The target is the HTH cro/C1-type domain-containing protein, from Bacteria.
Target sequence: MDYLSHNVSVNLKRIRQSKGMSLDQVAEQTGVSKSMLAQIEKGTANPSLGVLGKITSGLRIEFQELIDPPRIDNCLVSPEEIIPTKEMLGQYKVWTCFPYEDSQSVEVYRIDVEPGGTYTSGSHGEKTREYIAVTDGVITIECNGHTEQVSKGQVYKFETDQAHVYRNDGDKPVSCMCFFLDYSNIR
Starting binder, a 65-residue minibinder: SREEELLRKVVEVMEEMLREWHEDPDELFEDLEEFVEDNHIPPELTEELYERLEELVERVEAERR

In silico complex, binder last:
């Protein structure tokens, strides 16, 4: 989901609810179909500029109110409901739950690695690091000439300003949640 | 100002639609016309929006050559 579709989805729902309106009432007032409004609120539509204009005109709101990043942006993501952002058959799959663009500081992703599988990543630049929390299995992390085995329930922190490797040396699948941090802009 | 902020936001959205959503430029021009009418955009701001969209389309198309 890109930032525009996301912002519009959250803002439209908030505005509609603050006005005490159903989707049917918004459709009547804006001339946008109930189906389209529902898809927009789910974040599954890329509405045209014309559709956005009908919403702002019909609801008598400023364009910015619909487009700007929401003040409250709570969001639940299920990796099973998104398409893997990277994968190699028989080796690994990566699902990006919250991309870097979401916060401009943190990326959150799930990685699954098959037995014998390897995922190699290059440097992400200075002042970057990653926290990996293993949810199932055991993962081997190679970075900075150091190798660490991280088991279910453990969390490992490592700097990502160098190339690093995620490796499953076992005979069972591993699943991890990873939190990448660019701390160049954090005090 | 309110008008400068609106101009900036609409241009930002049009650029996203052209670059990331791969909107057809002709359709985007039609969408802008509808947007301007529905939201009663002043003539001076309308002219600026059309100029910016023309510039965006030229830049994006030149990058694809």
């Amino acid at each position: 989901m890109d930032y525009l579709s996301h912002n519009v989805s959250v803002n439209l729902k908030r505005i509609r609810q603050s006005k005490g309106m159903s989707l049917d009432q918004v459709a009547e007032q804006t001339g946008v179909s109930k189906s389209m409004l529902a898809q927009i609120e789910k974040g599954t539509a890329n509405p045209s500029l014309g559709v956005l204009g009908k919403i702002t005109s019909g609801l008598r709101i400023e364009f910015q109110e619909l487009i700007d990043p929401p003040r409250i942006d709570n969001c639940l993501v299920s990796p099973e409901e998104i398409i893997p952002t990277k994968e190699m058959l028989g080796q690994y799959k990566v699902w990006t739950c919250f991309p870097y663009e979401d916060s401009q500081s943190v990326e959150v992703y799930r990685i699954d690695v098959e037995p014998g599988g390897t995922y190699t990543s290059g440097s992400h630049g200075e002042k970057t690091r990653e926290y990996i929390a293993v949810t199932d299995g055991v993962i081997t992390i190679e970075c900075n000439g150091h190798t660490e085995q991280v088991s279910k329930g453990q969390v490992y922190k490592f700097e990502t300003d160098q190339a690093h490797v995620y490796r499953n040396d076992g005979d069972k699948p591993v699943s991890c949640m990873c939190f990448f941090l660019d701390y160049s802009n954090i005090r | 100002s309110r008008e400068e902020e609106l101009l900036r936001k609409v241009v930002e959205v049009m650029e996203e639609m052209l670059r990331e959503w791969h909107e057809d430029p002709d359709e985007l021009f039609e969408d802008l016309e509808e947007f301007v009418e529905d939201n009663h955009i002043p003539p001076e701001l309308t002219e600026e929006l059309y100029e910016r969209l023309e510039e965006l389309v030229e830049r994006v198309e030149a990058e694809r050559r």
Every structure and every binding outcome described here is computed; none has been measured in a laboratory.

The first mutant carries Glu12→Asp, in helix 1 of the binder. In the starting design, which is the best design so far, Glu12 has no steady contact with the target. Record: substitution set Glu12→Asp; predicted standing against the best design so far: about equal. Asp12 finds no steady contact either. The swap keeps the negative charge and shortens the side chain by one carbon, so a neutral result is probably what one should expect at a position that does not touch the target. The starting design stays in place.

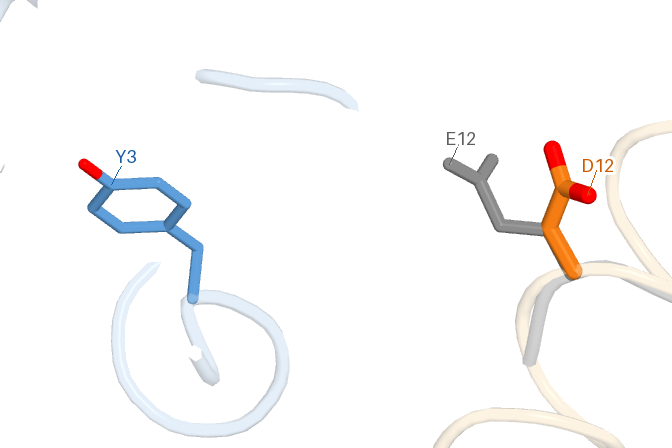
Close-up of Glu12→Asp, with the old side chain in gray, the new one in orange and the target's Tyr3 in blue. Here and below, any dashes link polar atoms that lie close in one sampled model; a bond that most other predictions lack is treated as absent in the text.

The next mutation is Asp31→Tyr, in helix 2. Asp31 packs against the target's Leu49, a residue that several binder side chains share. Asp31→Tyr is predicted to be strongly unfavorable for binding. The model no longer places the mutant on the target with any confidence, so its new contacts cannot be read. A likely reason is size: a bulky aromatic ring has to fit where a small acidic side chain sat. Asp31 is kept.

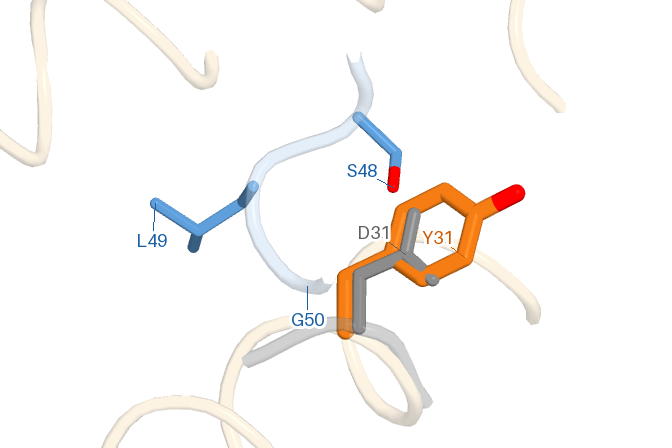
Close-up of Asp31→Tyr, with the target's Ser48, Leu49 and Gly50.

Phe35→Val also falls in helix 2. Phe35 sits in the middle of the interface and packs on the target's Leu49, Gly53 and Phe63. Applied to the best design so far, Phe35→Val is predicted to disfavor binding by a large margin. Here too the predicted placement is unreliable, and no contacts can be assigned to Val35. Valine is hydrophobic but much smaller than phenylalanine and has no ring, so it probably fills too little of the space between those three target residues. Phe35 stays.

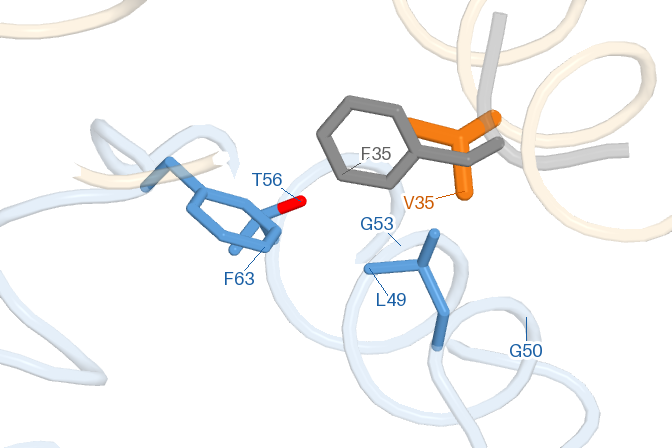
Close-up of Phe35→Val, with the target's Leu49, Gly50, Gly53, Thr56 and Phe63.

Trp21→Thr moves the test to helix 1. Trp21 hydrogen-bonds to the target's Asp2 and packs on Asp2, Leu4, Asn46 and Pro47, which makes it one of the best-connected residues in the binder. In terms of binding, Trp21→Thr is predicted to be a large step backward from the best design so far. Thr21 keeps no steady contact with the target. The small side chain presumably cannot reach what the large indole covered, so both the packing and the hydrogen bond go. Trp21 is retained.

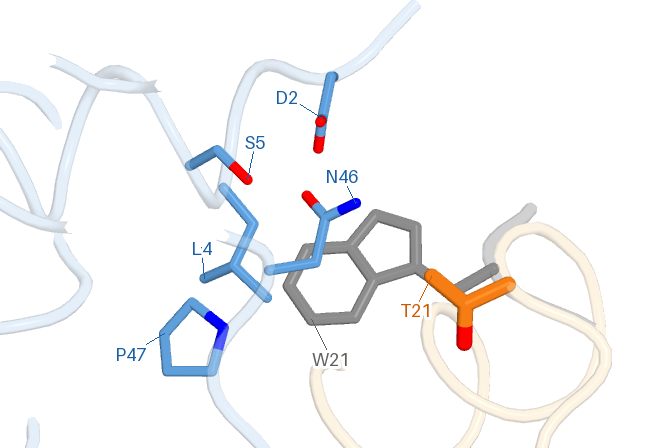
Close-up of Trp21→Thr, with the target's Asp2, Leu4, Ser5, Asn46 and Pro47.

The following mutant has Arg2→Lys, near the start of helix 1. Arg2 forms a salt bridge with the target's Glu62. Record: substitution set Arg2→Lys; predicted standing against the best design so far: roughly level. Lys2 makes the same salt bridge with Glu62. Since both side chains are long and positively charged, it seems that the charge is what counts here, not which of the two residues carries it. With nothing gained, Arg2 remains.

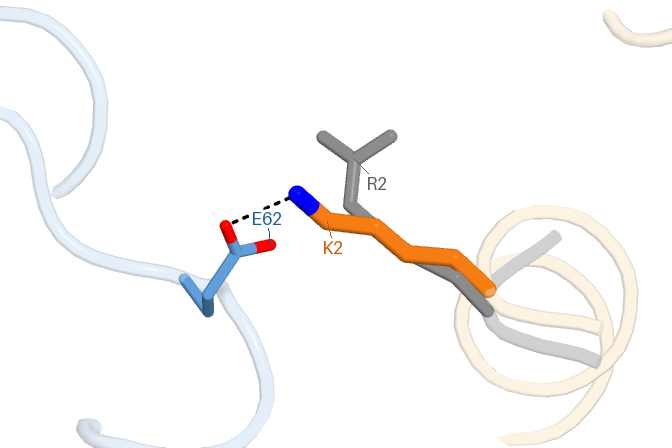
Close-up of Arg2→Lys, with the target's Glu62.

Phe35→Leu returns to the central position in helix 2, where Phe35 packs on the target's Leu49, Gly53 and Phe63. Phe35→Leu is predicted to be unfavorable for binding, though the loss is plain and not drastic. Leu35 touches the same three target residues, and two contacts appear elsewhere: the binder's Met17 now reaches Leu4 and its Asn39 packs on Ser57. The contact list alone therefore does not account for the loss. Leucine is closer to phenylalanine in size than valine is, but it lacks the flat aromatic face, and that may be what is missed beside Phe63. Phe35 stays.

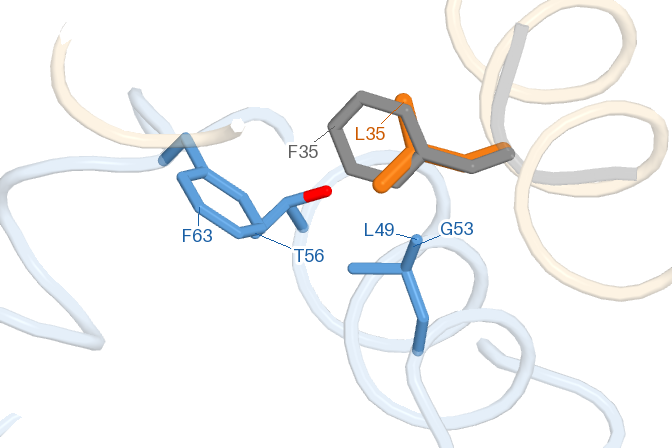
Close-up of Phe35→Leu, with the target's Leu49, Gly53, Thr56 and Phe63.

Arg8→Glu, in helix 1, reverses a charge at a position where the arginine has no steady contact with the target. Applied to the best design so far, Arg8→Glu is predicted to favor binding. Glu8 makes no steady contact either, and the neighboring Glu5 of the binder even loses its packing on the target's Gln64. The contacts do not explain the gain. The mutation is carried forward, and every later mutant contains Glu8.

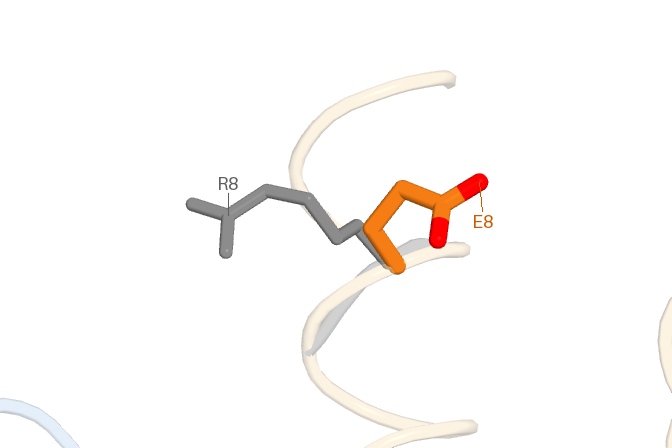
Close-up of Arg8→Glu, where no target residue is close enough to be drawn.

Leu32→Pro is made in helix 2, on the design with Glu8. Leu32 packs on the target's Leu49. In terms of binding, Leu32→Pro is predicted to be a severe step backward from the best design so far. The mutant has no dependable placement on the target, so nothing can be said about what Pro32 touches. Proline cannot supply the backbone hydrogen bond that a helix normally uses at each turn, and it probably disturbs the helix that carries much of this interface. Leu32 is kept.

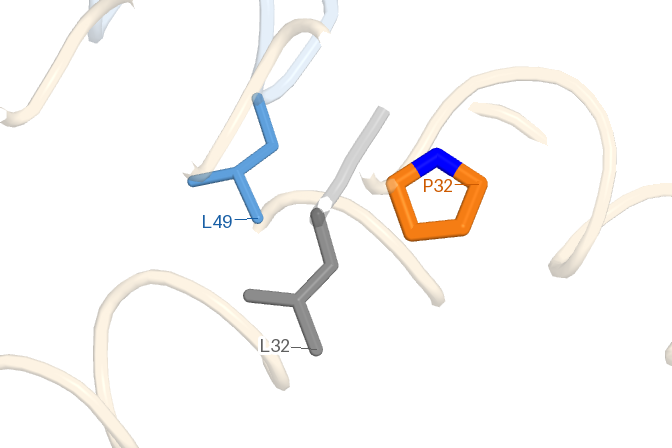
Close-up of Leu32→Pro, with the variant laid onto the earlier design's pose and the target's Leu49 drawn.

Asp31→Pro revisits the neighboring residue, which still packs on the target's Leu49. Record: substitution set Asp31→Pro; predicted standing against the best design so far: far below it. The modelled position of the binder again becomes untrustworthy. The likely reason is the one given for proline at position 32, a disturbed helix, and it says little about the side chain that position 31 prefers. Asp31 stays.

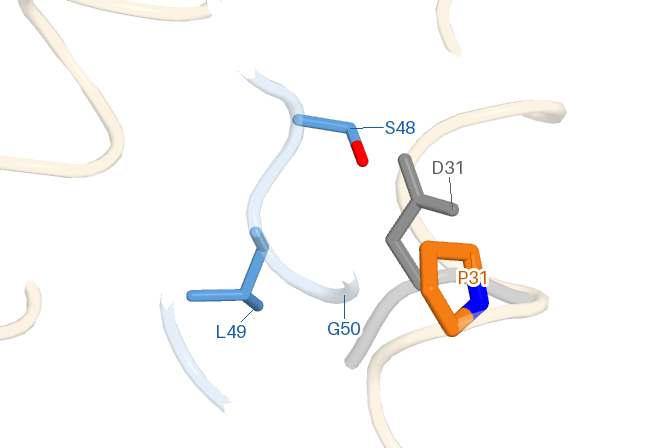
Close-up of Asp31→Pro, with the target's Ser48, Leu49 and Gly50.

Phe35→Gln puts a polar side chain where the phenylalanine packs on the target's Leu49, Gly53 and Phe63. Phe35→Gln is predicted to be highly unfavorable for binding. No believable arrangement at the interface comes out of the prediction, so Gln35 has no contacts to report. Glutamine has reasonable length, but its polar amide is probably a poor partner for the greasy surfaces of Leu49 and Phe63. Phe35 remains.

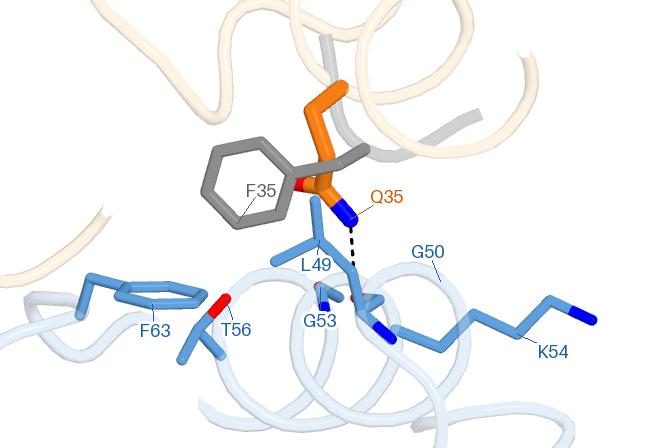
Close-up of Phe35→Gln, with the target's Leu49, Gly50, Gly53, Lys54, Thr56 and Phe63.

Phe35→Ala trims the same side chain, with its packing on Leu49, Gly53 and Phe63, down to a single methyl group. Applied to the best design so far, Phe35→Ala is predicted to disfavor binding heavily. The model cannot settle on how this mutant sits against the target. Alanine is hydrophobic but tiny, so the probable cause is lost bulk, as with valine. Phe35 is retained.

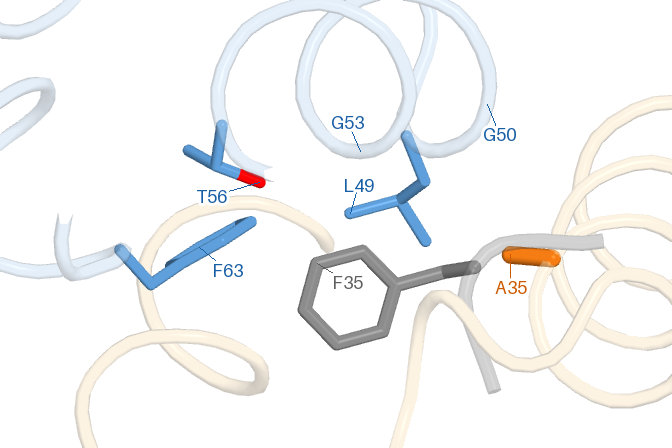
Close-up of Phe35→Ala, with the target's Leu49, Gly50, Gly53, Thr56 and Phe63.

Asp38→Arg lies further along helix 2. Asp38 contacts the target through its backbone, which hydrogen-bonds to Ser57. In terms of binding, Asp38→Arg is predicted to be a large step backward from the best design so far. Arg38 now lies against the target's Lys54, positive charge near positive charge, and the hydrogen bond to Ser57 is no longer seen. Repulsion between the two like charges is a plausible reason for the loss. Asp38 stays.

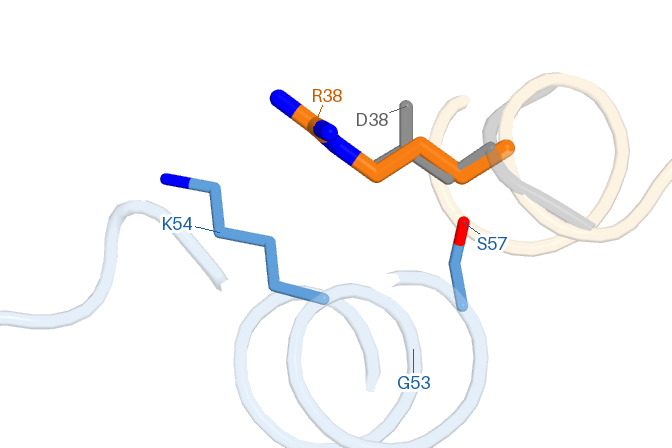
Close-up of Asp38→Arg, with the target's Gly53, Lys54 and Ser57.

Asp31→Phe tries a second aromatic ring at the position that packs on the target's Leu49. Record: substitution set Asp31→Phe; predicted standing against the best design so far: far behind. As with tyrosine, the prediction gives no firm placement. Phenylalanine lacks tyrosine's hydroxyl, so that group is not needed to explain the failure; the bulk of the ring remains the likelier problem. Asp31 is kept.

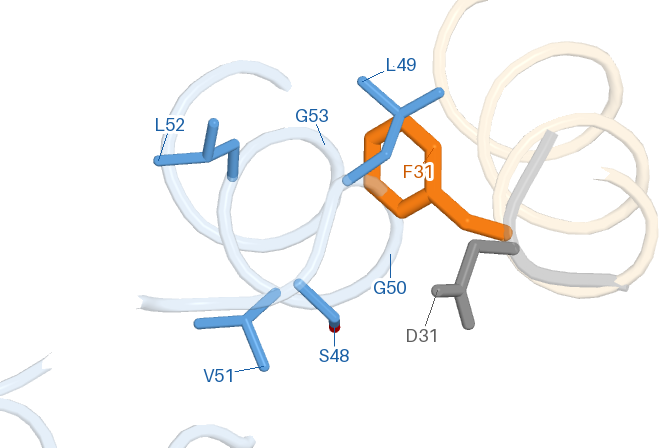
Close-up of Asp31→Phe, with the variant laid onto the earlier design's pose and the target's Ser48, Leu49, Gly50, Val51, Leu52 and Gly53 drawn.

Glu16→His is in helix 1. Glu16 packs on the target's Tyr3 and Leu4, but its negative charge lies close to that of the target's Asp2. Glu16→His is predicted to be favorable for binding. His16 hydrogen-bonds to Asp2 and packs on it, while keeping Tyr3 and Leu4. Elsewhere, the side chain of the binder's Asn39 gains a hydrogen bond to the backbone of Ser57, and Trp21 loses its packing on Ser5. Replacing a like-charge clash with a hydrogen bond probably accounts for much of the gain. The mutation is carried forward alongside Glu8.

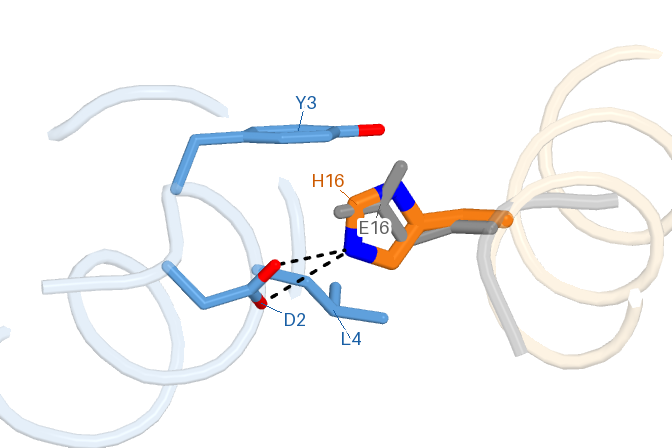
Close-up of Glu16→His, with the target's Asp2, Tyr3 and Leu4.

Glu47→Arg is in helix 3, where Glu47 has no steady contact with the target. Applied to the best design so far, Glu47→Arg is predicted to be close to binding-neutral. Arg47 does not touch the target either, so even a full charge reversal appears to matter little at this distance. Glu47 stays.

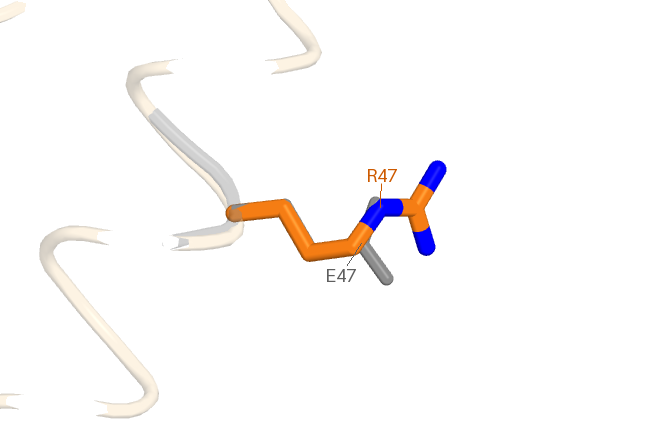
Close-up of Glu47→Arg, where no target residue is close enough to be drawn.

Lys9→Arg is in helix 1. Lys9 packs on the target's Phe63 and Ile67 and forms a salt bridge with Asp68. In terms of binding, Lys9→Arg is predicted to be neither a clear gain nor a clear loss relative to the best design so far. Arg9 keeps the salt bridge and the packing on Phe63, gives up Ile67, and packs on Gln64 and Asp68 instead. The preserved positive charge probably explains why so little changes. Lys9 remains.

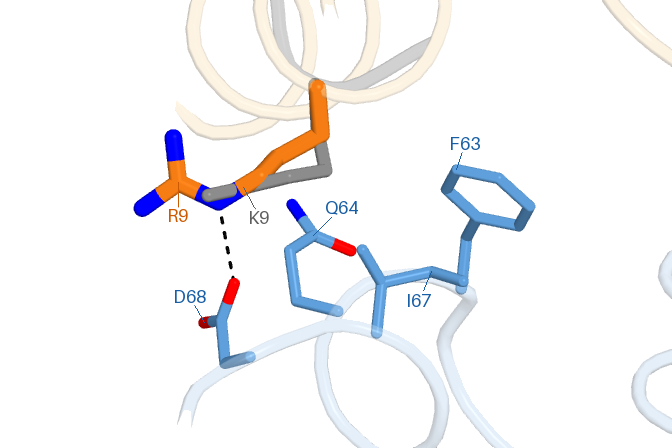
Close-up of Lys9→Arg, with the target's Phe63, Gln64, Ile67 and Asp68.

The overall best is therefore the starting design with Arg8→Glu and Glu16→His, and it is predicted to bind far better than the start.
Final design: SREEELLEKVVEVMEHMLREWHEDPDELFEDLEEFVEDNHIPPELTEELYERLEELVERVEAERR

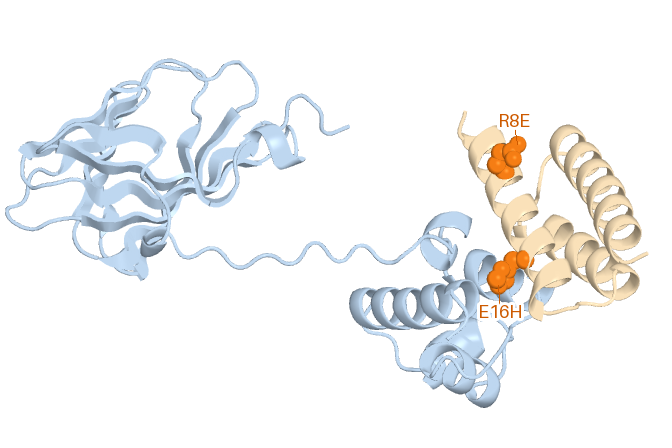
The whole final complex, with the target in pale blue, the binder in pale orange and the side chains that differ from the start as orange spheres.

The predictions favor a binder that presents two helices to this target. At the center, position 35 needs a large aromatic side chain against Leu49, Gly53 and Phe63: leucine is a plain loss, while valine, alanine and glutamine are far worse. Position 21 carries a tryptophan that covers Asp2, Leu4, Asn46 and Pro47, and threonine is too small to replace it. Leu32 packs on Leu49, though only proline is tried there, so the result warns against breaking the helix and does not rank other side chains. Position 31 keeps its small acid; bulky rings and proline both fail.

Charge matters around the edge. Positions 2 and 9 want a positive side chain facing Glu62 and Asp68, and lysine and arginine serve about equally well. Near Asp2, position 16 does better with histidine than with a negative charge. Near Lys54, a positive charge at position 38 is best avoided. Glutamate at position 8 helps for reasons the contacts do not show, while the changes tried at positions 12 and 47, away from the target, make little difference.